# Design review: a nanobody against a DUF3791 domain-containing protein

The target is a DUF3791 domain-containing protein from Bacillota.

Target sequence: MSEKTQIIFMQARIIRLAAKKWNTDIQKANELLNKYGLLELIEACFETFHTESDQAVFCDLEEILKSKGVDIVAALGE

Starting nanobody, numbered sequentially along the chain: EVQLQASGGGFVQPGGSLRLSCAASGSISSFVLMGWFRQAPGKEREFVSAISLLGGSESYYADSVKGRFTISRDNSKNTVYLQMNSLRAEDTATYYCAPIDDPSGASAYPYWGQGTQVTVSS

The two are predicted to dock like this:
């Protein structure tokens, strides 16, 4: 399976995991992740991220959002 | 729990066409990405195509089928389709559909089902 396909699959799994963890729908989770460039980050850092569990990757992404001052609850309410 | 059943396979000559259907037993709106996979005897299952269930409905293809296969969906029928044109002998396989973003669905029962056989032979 190509690296581009593996990246797309990981992005999809992370979107679903985010929707579950944030108790929101996949459209809103996708919009928030995309707004802060986190889907692009998965692609850019795939060599590192593909060696981690999806949960570990998601935790890293949440820490990035926190470091940017993002209030996830408020952002999902938009 | 959603179950997916692939259908529409058959026997065709090289250069022929088939349309596969992936019917869901329940709503697929909670999935991000639906995919088609295929497996020939003695080979590993390989990715064929995927369609995003998010707005925009972006489509993805393996290099070996790009330009020949088209994935689509019909939300009113809860169904994803794979239009296969310009078929070749190497497209011979059992075809399966599954949700890609669900860890249990990518590798586990019940998503893979029996599949549908596509045989391309002169």
């Amino acid at each position: 399976m190509s690296e581009k396909t593996q990246i797309i699959f990981m992005q999809a799994r992370i979107i679903r995991l985010a929707a579950k963890k944030w108790n929101t729908d996949i459209q809103k989770a996708n919009e928030l992740l995309n707004k802060y460039g986190l889907l692009e980050l998965i692609e850019a850092c795939f060599e590192t991220f593909h060696t981690e569990s999806d949960q570990a990757v998601f935790c890293d992404l949440e820490e990035i959002l926190k470091s940017k001052g993002v209030d996830i609850v408020a952002a999902l309410g938009e | 729990e959603v179950q997916l059943q692939a259908s529409g396979g058959g026997f065709v000559q090289p250069g022929g066409s088939l349309r596969l259907s992936c019917a869901a037993s329940g709503s697929i709106s909670s999935f991000v990405l639906m995919g088609w996979f295929r497996q020939a005897p003695g080979k590993e299952r390989e990715f064929v195509s995927a369609i995003s269930l998010l707005g925009g409905s972006e489509s993805y293809y393996a290099d070996s089928v790009k330009g020949r296969f088209t994935i689509s969906r019909d939300n009113s029928k809860n169904t994803v389709y794979l239009q296969m044109n310009s078929l070749r002998a190497e497209d011979t396989a059992t075809y399966y559909c599954a949700p890609i973003d669900d860890p249990s669905g990518a590798s586990a029962y019940p998503y893979w089902g029996q599949g549908t056989q596509v045989t391309v032979s002169s």

All structures and binding outcomes here are computed predictions, not measurements.

## 1. Val32 to Ala

Binder Val32, in CDR1, rests against target Ala12, Ile15, Arg16 and Ile26. All told, the Ala mutant is predicted to bind more weakly than the starting design. It has no reliable pose, probably because alanine underfills this largely nonpolar patch.

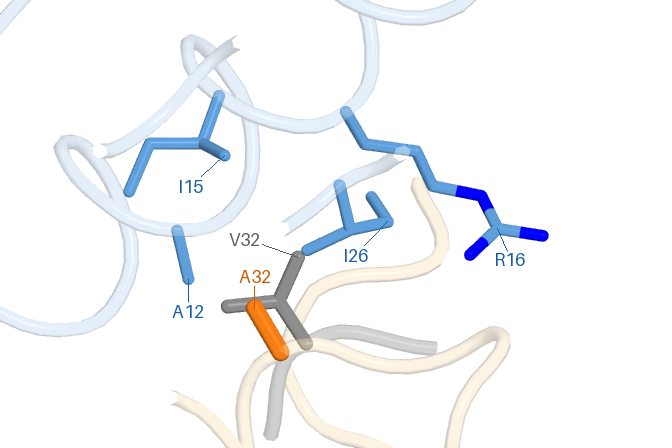
Val32 to Ala, with the old side chain gray, the new one orange, and target Ala12, Ile15, Arg16 and Ile26 blue. Only one of the repeated predictions is pictured each time, with dashes for its possible hydrogen bonds; the discussion ignores those that don't recur across predictions.

## 2. Leu54 to Phe

Binder Leu54, in CDR2, lies against target Ile26 and Asn30. Phe here makes predicted binding worse. The mutant cannot be placed with confidence, and the ring may be too bulky. The starting design stands.

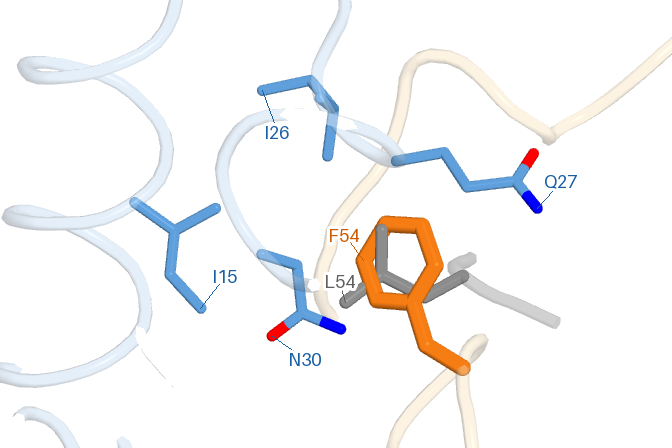
Leu54 to Phe beside target Ile15, Ile26, Gln27 and Asn30.

## 3. Leu53 to Phe, Ile100 to Pro

Binder Leu53, in CDR2, has no stable contact, while Ile100, in CDR3, meets target Phe9. The computed outcome is positive for binding, and both mutations carry forward.

Pro100 still meets Phe9, the Phe53 backbone hydrogen-bonds to target Gln27, and binder Leu54 also reaches Gln27. Binder Ser30 and Asp101 lose their bonds to target Arg16. Proline may stiffen CDR3 usefully, but neither mutation can be credited alone.

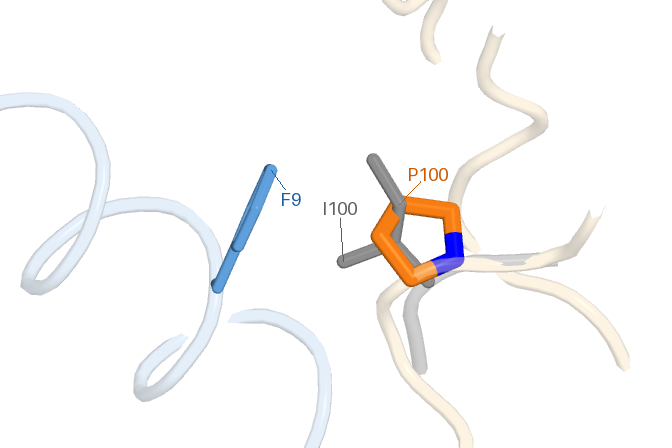
Ile100 to Pro beside target Phe9.

## 4. Pro100 to Thr

Binder Pro100 sits against target Phe9. The Thr mutant is predicted to perform worse than the best design so far. It keeps that contact, and binder Asp101 regains its salt bridge to target Arg16, so the cost may be lost loop rigidity.

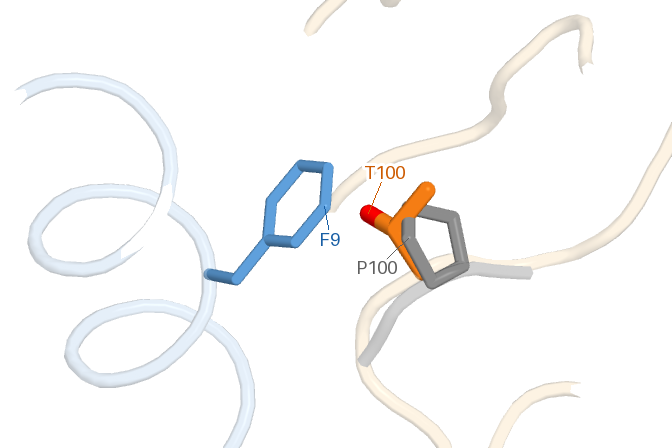
Pro100 to Thr beside target Phe9.

## 5. Val32 to Asn, Pro100 to Leu, Asp101 to Pro

Binder Val32 covers the patch around target Ile15, Pro100 meets target Phe9, and Asp101 grazes target Arg13. This mutant is predicted to bind far more weakly. No dependable pose emerges. Burying a polar amide at position 32 is one plausible cost, and reshaping CDR3 is another.

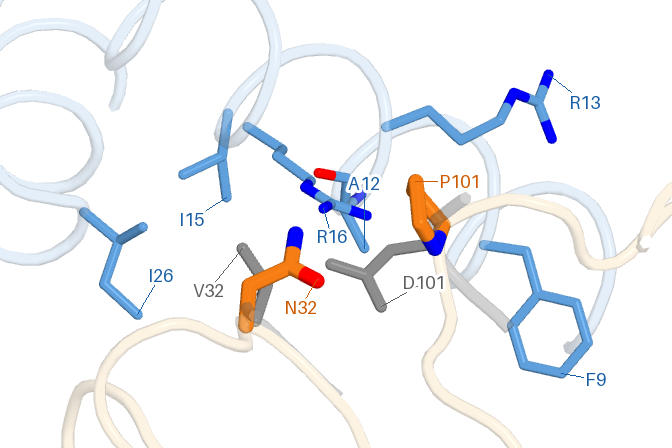
Val32 to Asn and Asp101 to Pro, overlaid on the earlier pose, near target Phe9, Arg13, Ile15 and Arg16.

## 6. Val32 to Ile, Leu54 to Phe, Pro100 to Gln

Binder Val32 and Leu54 both touch target Ile26, and Pro100 touches target Phe9. Together the mutations make predicted binding far worse. The pose is uncertain, though two enlarged side chains could crowd Ile26.

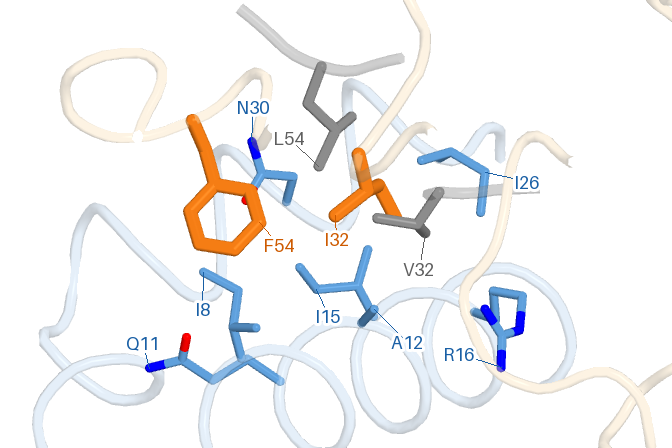
Val32 to Ile and Leu54 to Phe near target Ala12, Ile15, Ile26 and Asn30.

## 7. Leu33 to Phe, Phe53 to Tyr

Binder Leu33, in CDR1, contacts target Phe9 and Ala12, while the Phe53 backbone bonds to target Gln27. The computed outcome is strongly negative for binding, with no trustworthy pose. A ring at position 33 may not fit against the target helix, although Tyr53 could also contribute.

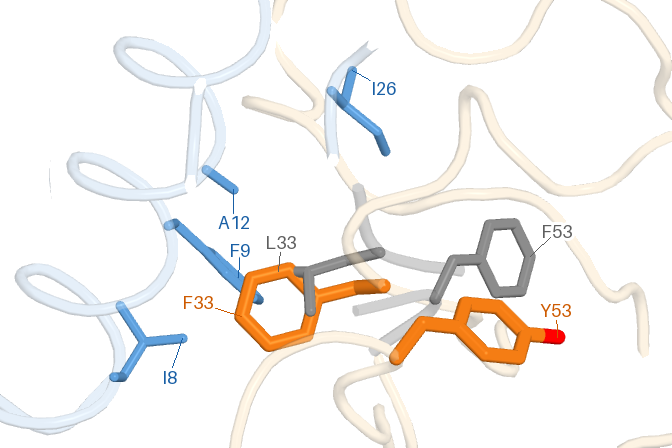
Leu33 to Phe and Phe53 to Tyr with target Ile8, Phe9, Ala12 and Ile26.

## 8. Val32 to Ile

Binder Val32 sits among target Ala12, Ile15, Arg16 and Ile26. The Ile mutant is predicted to perform far worse than the best design so far.

Ile32 keeps those partners and binder Leu33 gains target Ile8, but binder Phe31 leaves target Arg16 and Phe53 loses its bond to target Gln27. One extra carbon seems enough to displace neighboring contacts.

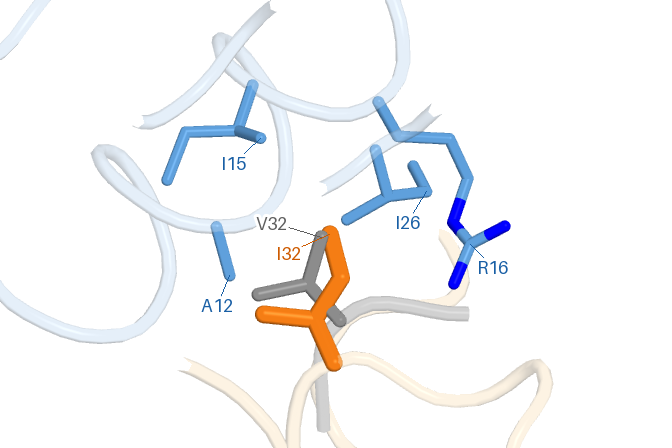
Val32 to Ile among target Ala12, Ile15, Arg16 and Ile26.

## 9. Ser30 to Thr, Phe31 to Asp, Gly55 to Glu

Binder Ser30 skims target Arg16 and Ile26, Phe31 leans on that arginine, and Gly55 brushes target Gln27. Overall, the mutant is predicted to bind more weakly.

Asp31 forms a salt bridge with Arg16, Thr30 only grazes Ile26, and Glu55 finds no steady partner. The charge pair may not repay the lost aromatic packing, but that mutation is not isolated.

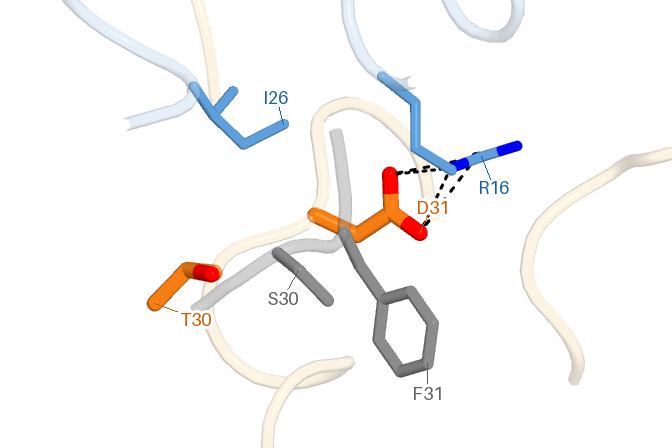
Phe31 to Asp and Ser30 to Thr near target Arg16 and Ile26.

## 10. Phe31 to Trp, Val32 to Pro, Asp102 to Asn

Binder Phe31 meets target Arg16, Val32 fills the adjoining patch, and Asp102 has no lasting contact in this design. The mutations leave predicted binding about the same and are not kept.

Trp31 and Pro32 preserve the packing, Asn102 grazes target Arg13 and Asp54, and binder Ser30 regains its backbone bond to Arg16. Proline may be tolerated because it is nonpolar and close to valine in size.

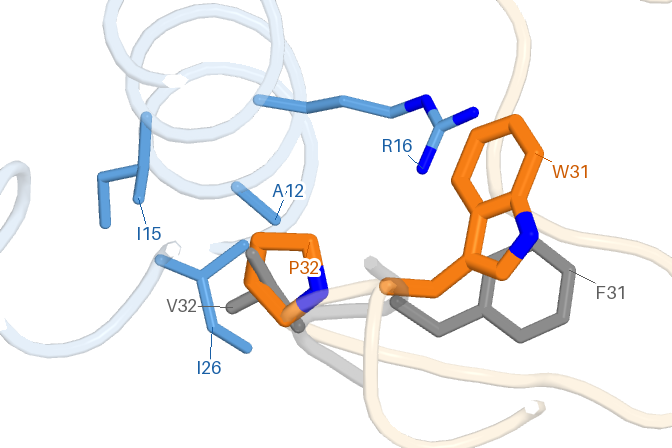
Val32 to Pro and Phe31 to Trp with target Ala12, Ile15, Arg16 and Ile26.

## 11. Pro100 to Met

Binder Pro100 contacts target Phe9. For Met, the computed outcome is negative for binding. Met100 still reaches Phe9, and binder Asp101 recovers its packing and salt bridge with target Arg16. As with Thr, proline's backbone constraint seems worth more than that bridge.

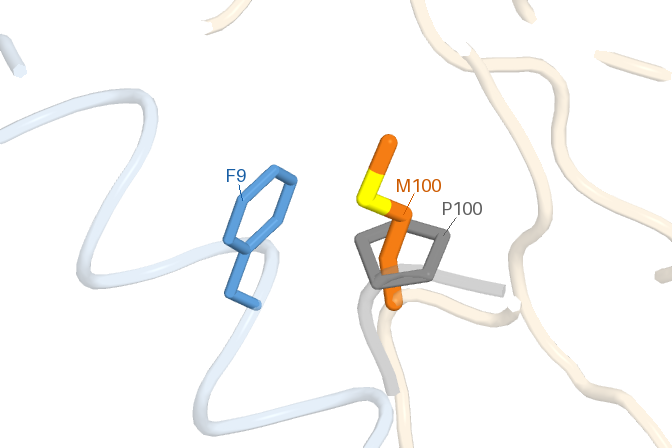
Pro100 to Met beside target Phe9.

## 12. Leu54 to Phe

Alongside Phe53 and Pro100, binder Leu54 touches target Ile26, Gln27 and Asn30. In this background, the Phe mutant is predicted to perform far worse.

Phe54 retains only Ile26. Binder Leu33 gains target Ile8, but Phe31 loses target Arg16 and Phe53 its bond to Gln27, suggesting that the ring shifts both loops.

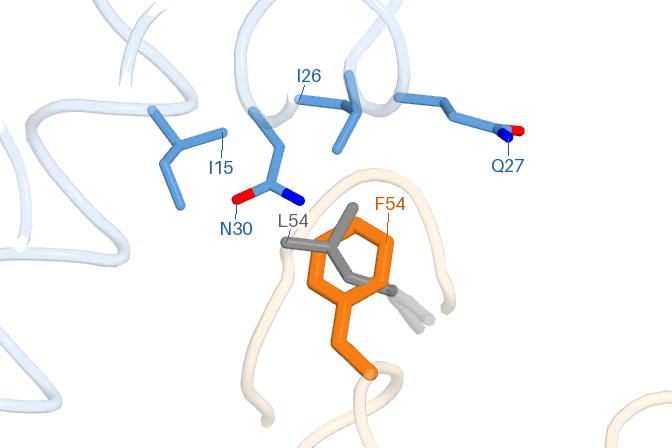
Leu54 to Phe with target Ile15, Ile26, Gln27 and Asn30.

## 13. Ser29 to Ala

Binder Ser29 only brushes target Ile26. The Ala mutant is predicted to bind about as strongly, and Ser stays. Ala29 is equally peripheral. The backbone of binder Pro100 gains a hydrogen bond to target Arg16 while Phe53 loses its own to target Gln27, perhaps an even trade.

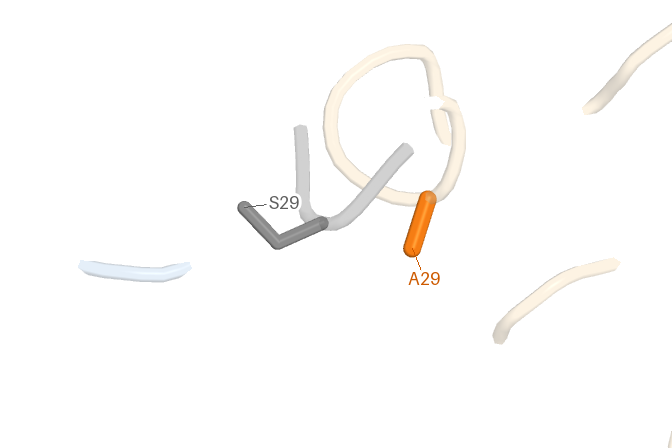
Ser29 to Ala, with no target residue close enough to draw.

## 14. Leu33 to Phe, Leu54 to Ile, Tyr111 to Leu

Binder Leu33 meets target Phe9 and Ala12, Leu54 meets target Ile26, Gln27 and Asn30, and Tyr111 has no regular partner. These mutations make predicted binding far worse. No reliable pose remains. Reshaping two interface leucines is the likelier cause, but the effects cannot be separated.

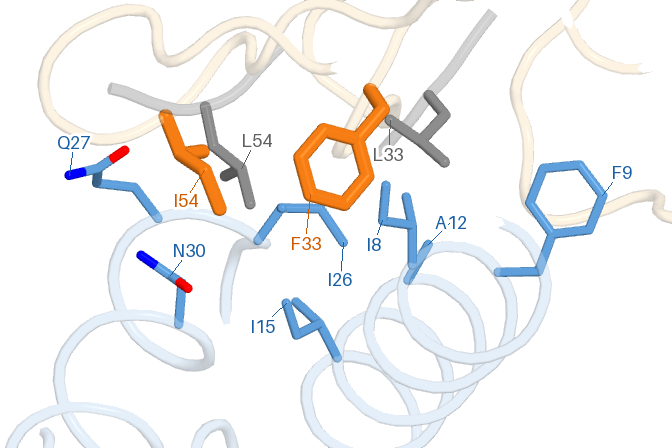
Leu54 to Ile and Leu33 to Phe near target Phe9, Ala12, Ile26 and Asn30.

## 15. Val32 to Thr, Pro103 to Phe

Binder Val32 occupies the patch around target Ile15, and Pro103 grazes target Arg13. The computed outcome is strongly negative for binding.

Thr32 hydrogen-bonds to the backbone of target Ala12 but loses target Arg16, while Phe103 reaches target Phe9. A hydroxyl in a nonpolar site, or a looser CDR3, may outweigh the new contacts.

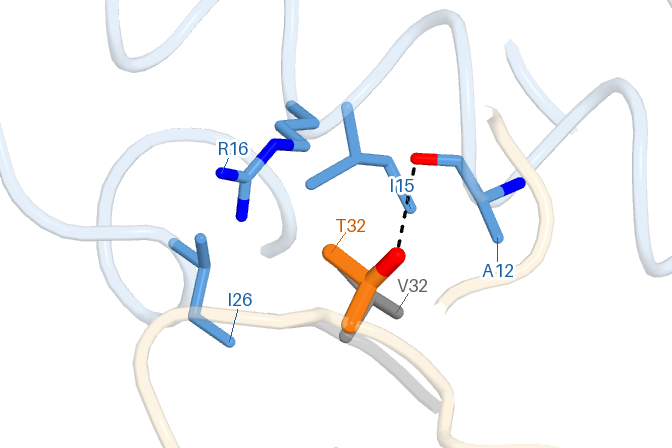
Val32 to Thr among target Ala12, Ile15, Arg16 and Ile26.

## 16. Tyr111 to Pro

Binder Tyr111, in CDR3, makes no stable target contact. The Pro mutant is predicted to perform on par with the best design so far and is not kept. Pro111 also lacks a partner, which probably explains the tolerance.

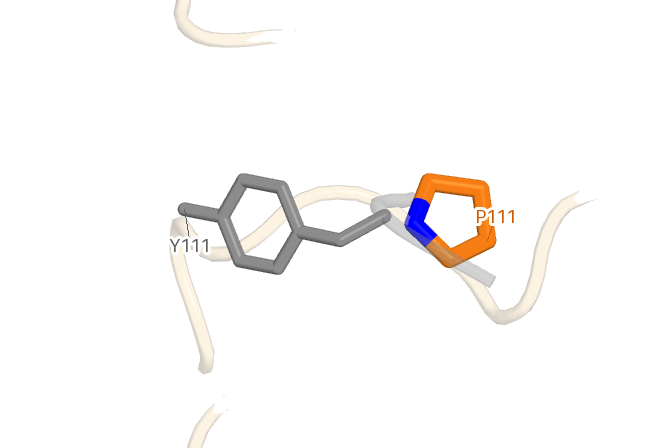
Tyr111 to Pro, with the old binder overlaid on the new pose and no target residue close enough to draw.

## 17. Ser30 to Ile, Gly55 to Asn, Asp102 to Arg

Binder Ser30 skims target Arg16 and Ile26, Gly55 brushes target Gln27, and Asp102 lacks a steady partner. All told, the mutant is predicted to bind more strongly, and all three mutations carry forward.

Ile30 stays peripheral. Asn55 lies against Gln27 and hydrogen-bonds to it through both backbone and side chain. Arg102 forms a salt bridge with target Asp54 and bonds to the backbones of target His50 and Glu52.

These polar gains probably outweigh the costs: Arg102 nears the like-charged target Arg13, binder Phe31 loses Arg16, and binder Leu54 loses Gln27. No single mutation can take the credit.

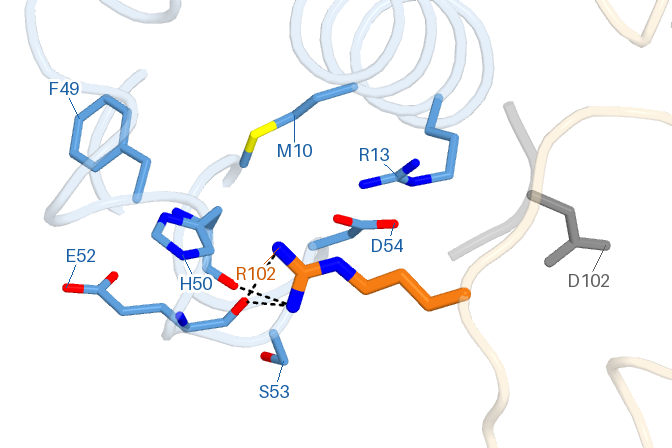
Asp102 to Arg, with the old binder overlaid on the new pose, near target Arg13, His50, Glu52 and Asp54.

## 18. Asp101 to Gln

Binder Asp101 makes only glancing contact with target Arg13. Gln makes predicted binding better and is kept. It too only grazes Arg13, while binder Phe31 returns to target Arg16. Gln101's own contacts do not explain the gain.

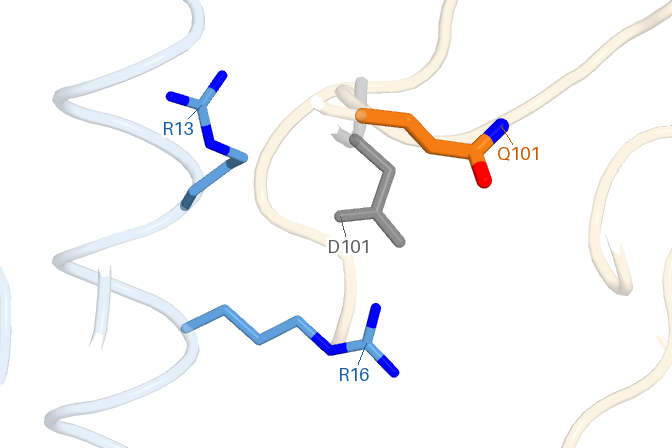
Asp101 to Gln near target Arg13 and Arg16.

## What this target wants from a binder

The best design overall is mutant 18, carrying Ser30 to Ile, Leu53 to Phe, Gly55 to Asn, Ile100 to Pro, Asp101 to Gln and Asp102 to Arg. It is predicted to bind far better than the start, with moderate confidence in its interface.

Final sequence: EVQLQASGGGFVQPGGSLRLSCAASGSISIFVLMGWFRQAPGKEREFVSAISFLNGSESYYADSVKGRFTISRDNSKNTVYLQMNSLRAEDTATYYCAPPQRPSGASAYPYWGQGTQVTVSS

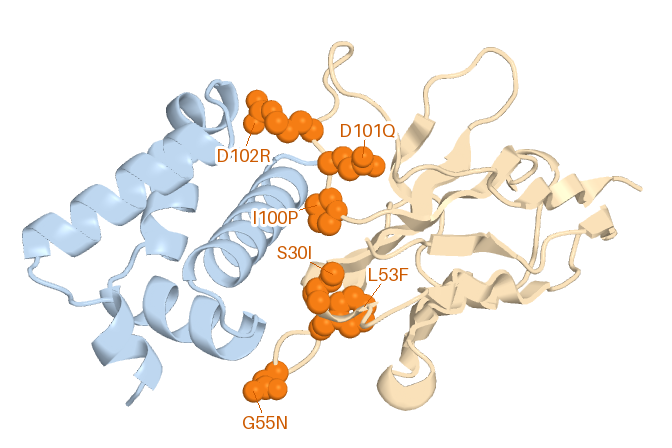
The final complex, with the target pale blue, the binder pale orange and the mutated side chains as orange spheres.

The predictions favor a closely fitted nonpolar core. Binder position 32 needs a compact, valine-sized side chain against target Ala12, Ile15, Arg16 and Ile26. Leucine suits position 33, against target Ile8, Phe9 and Ala12, and position 54, against target Ile26 and Asn30. Binder Pro100 joins Phe37, Phe47 and Ala50 around target Phe9, Tyr60 covers target Ile8, and an aromatic residue at 31 suits target Arg16.

Around that core, the predictions favor Gln101 and two polar partners tested only together: Asn55 for target Gln27, and Arg102 for target Asp54 and the nearby backbone.

They disfavor shrinking or enlarging Val32, a ring at 54, and replacing Pro100, even when a salt bridge to target Arg16 returns. Polar residues at 32 and Phe at 33 also look unfavorable, though that evidence comes only from combined mutations.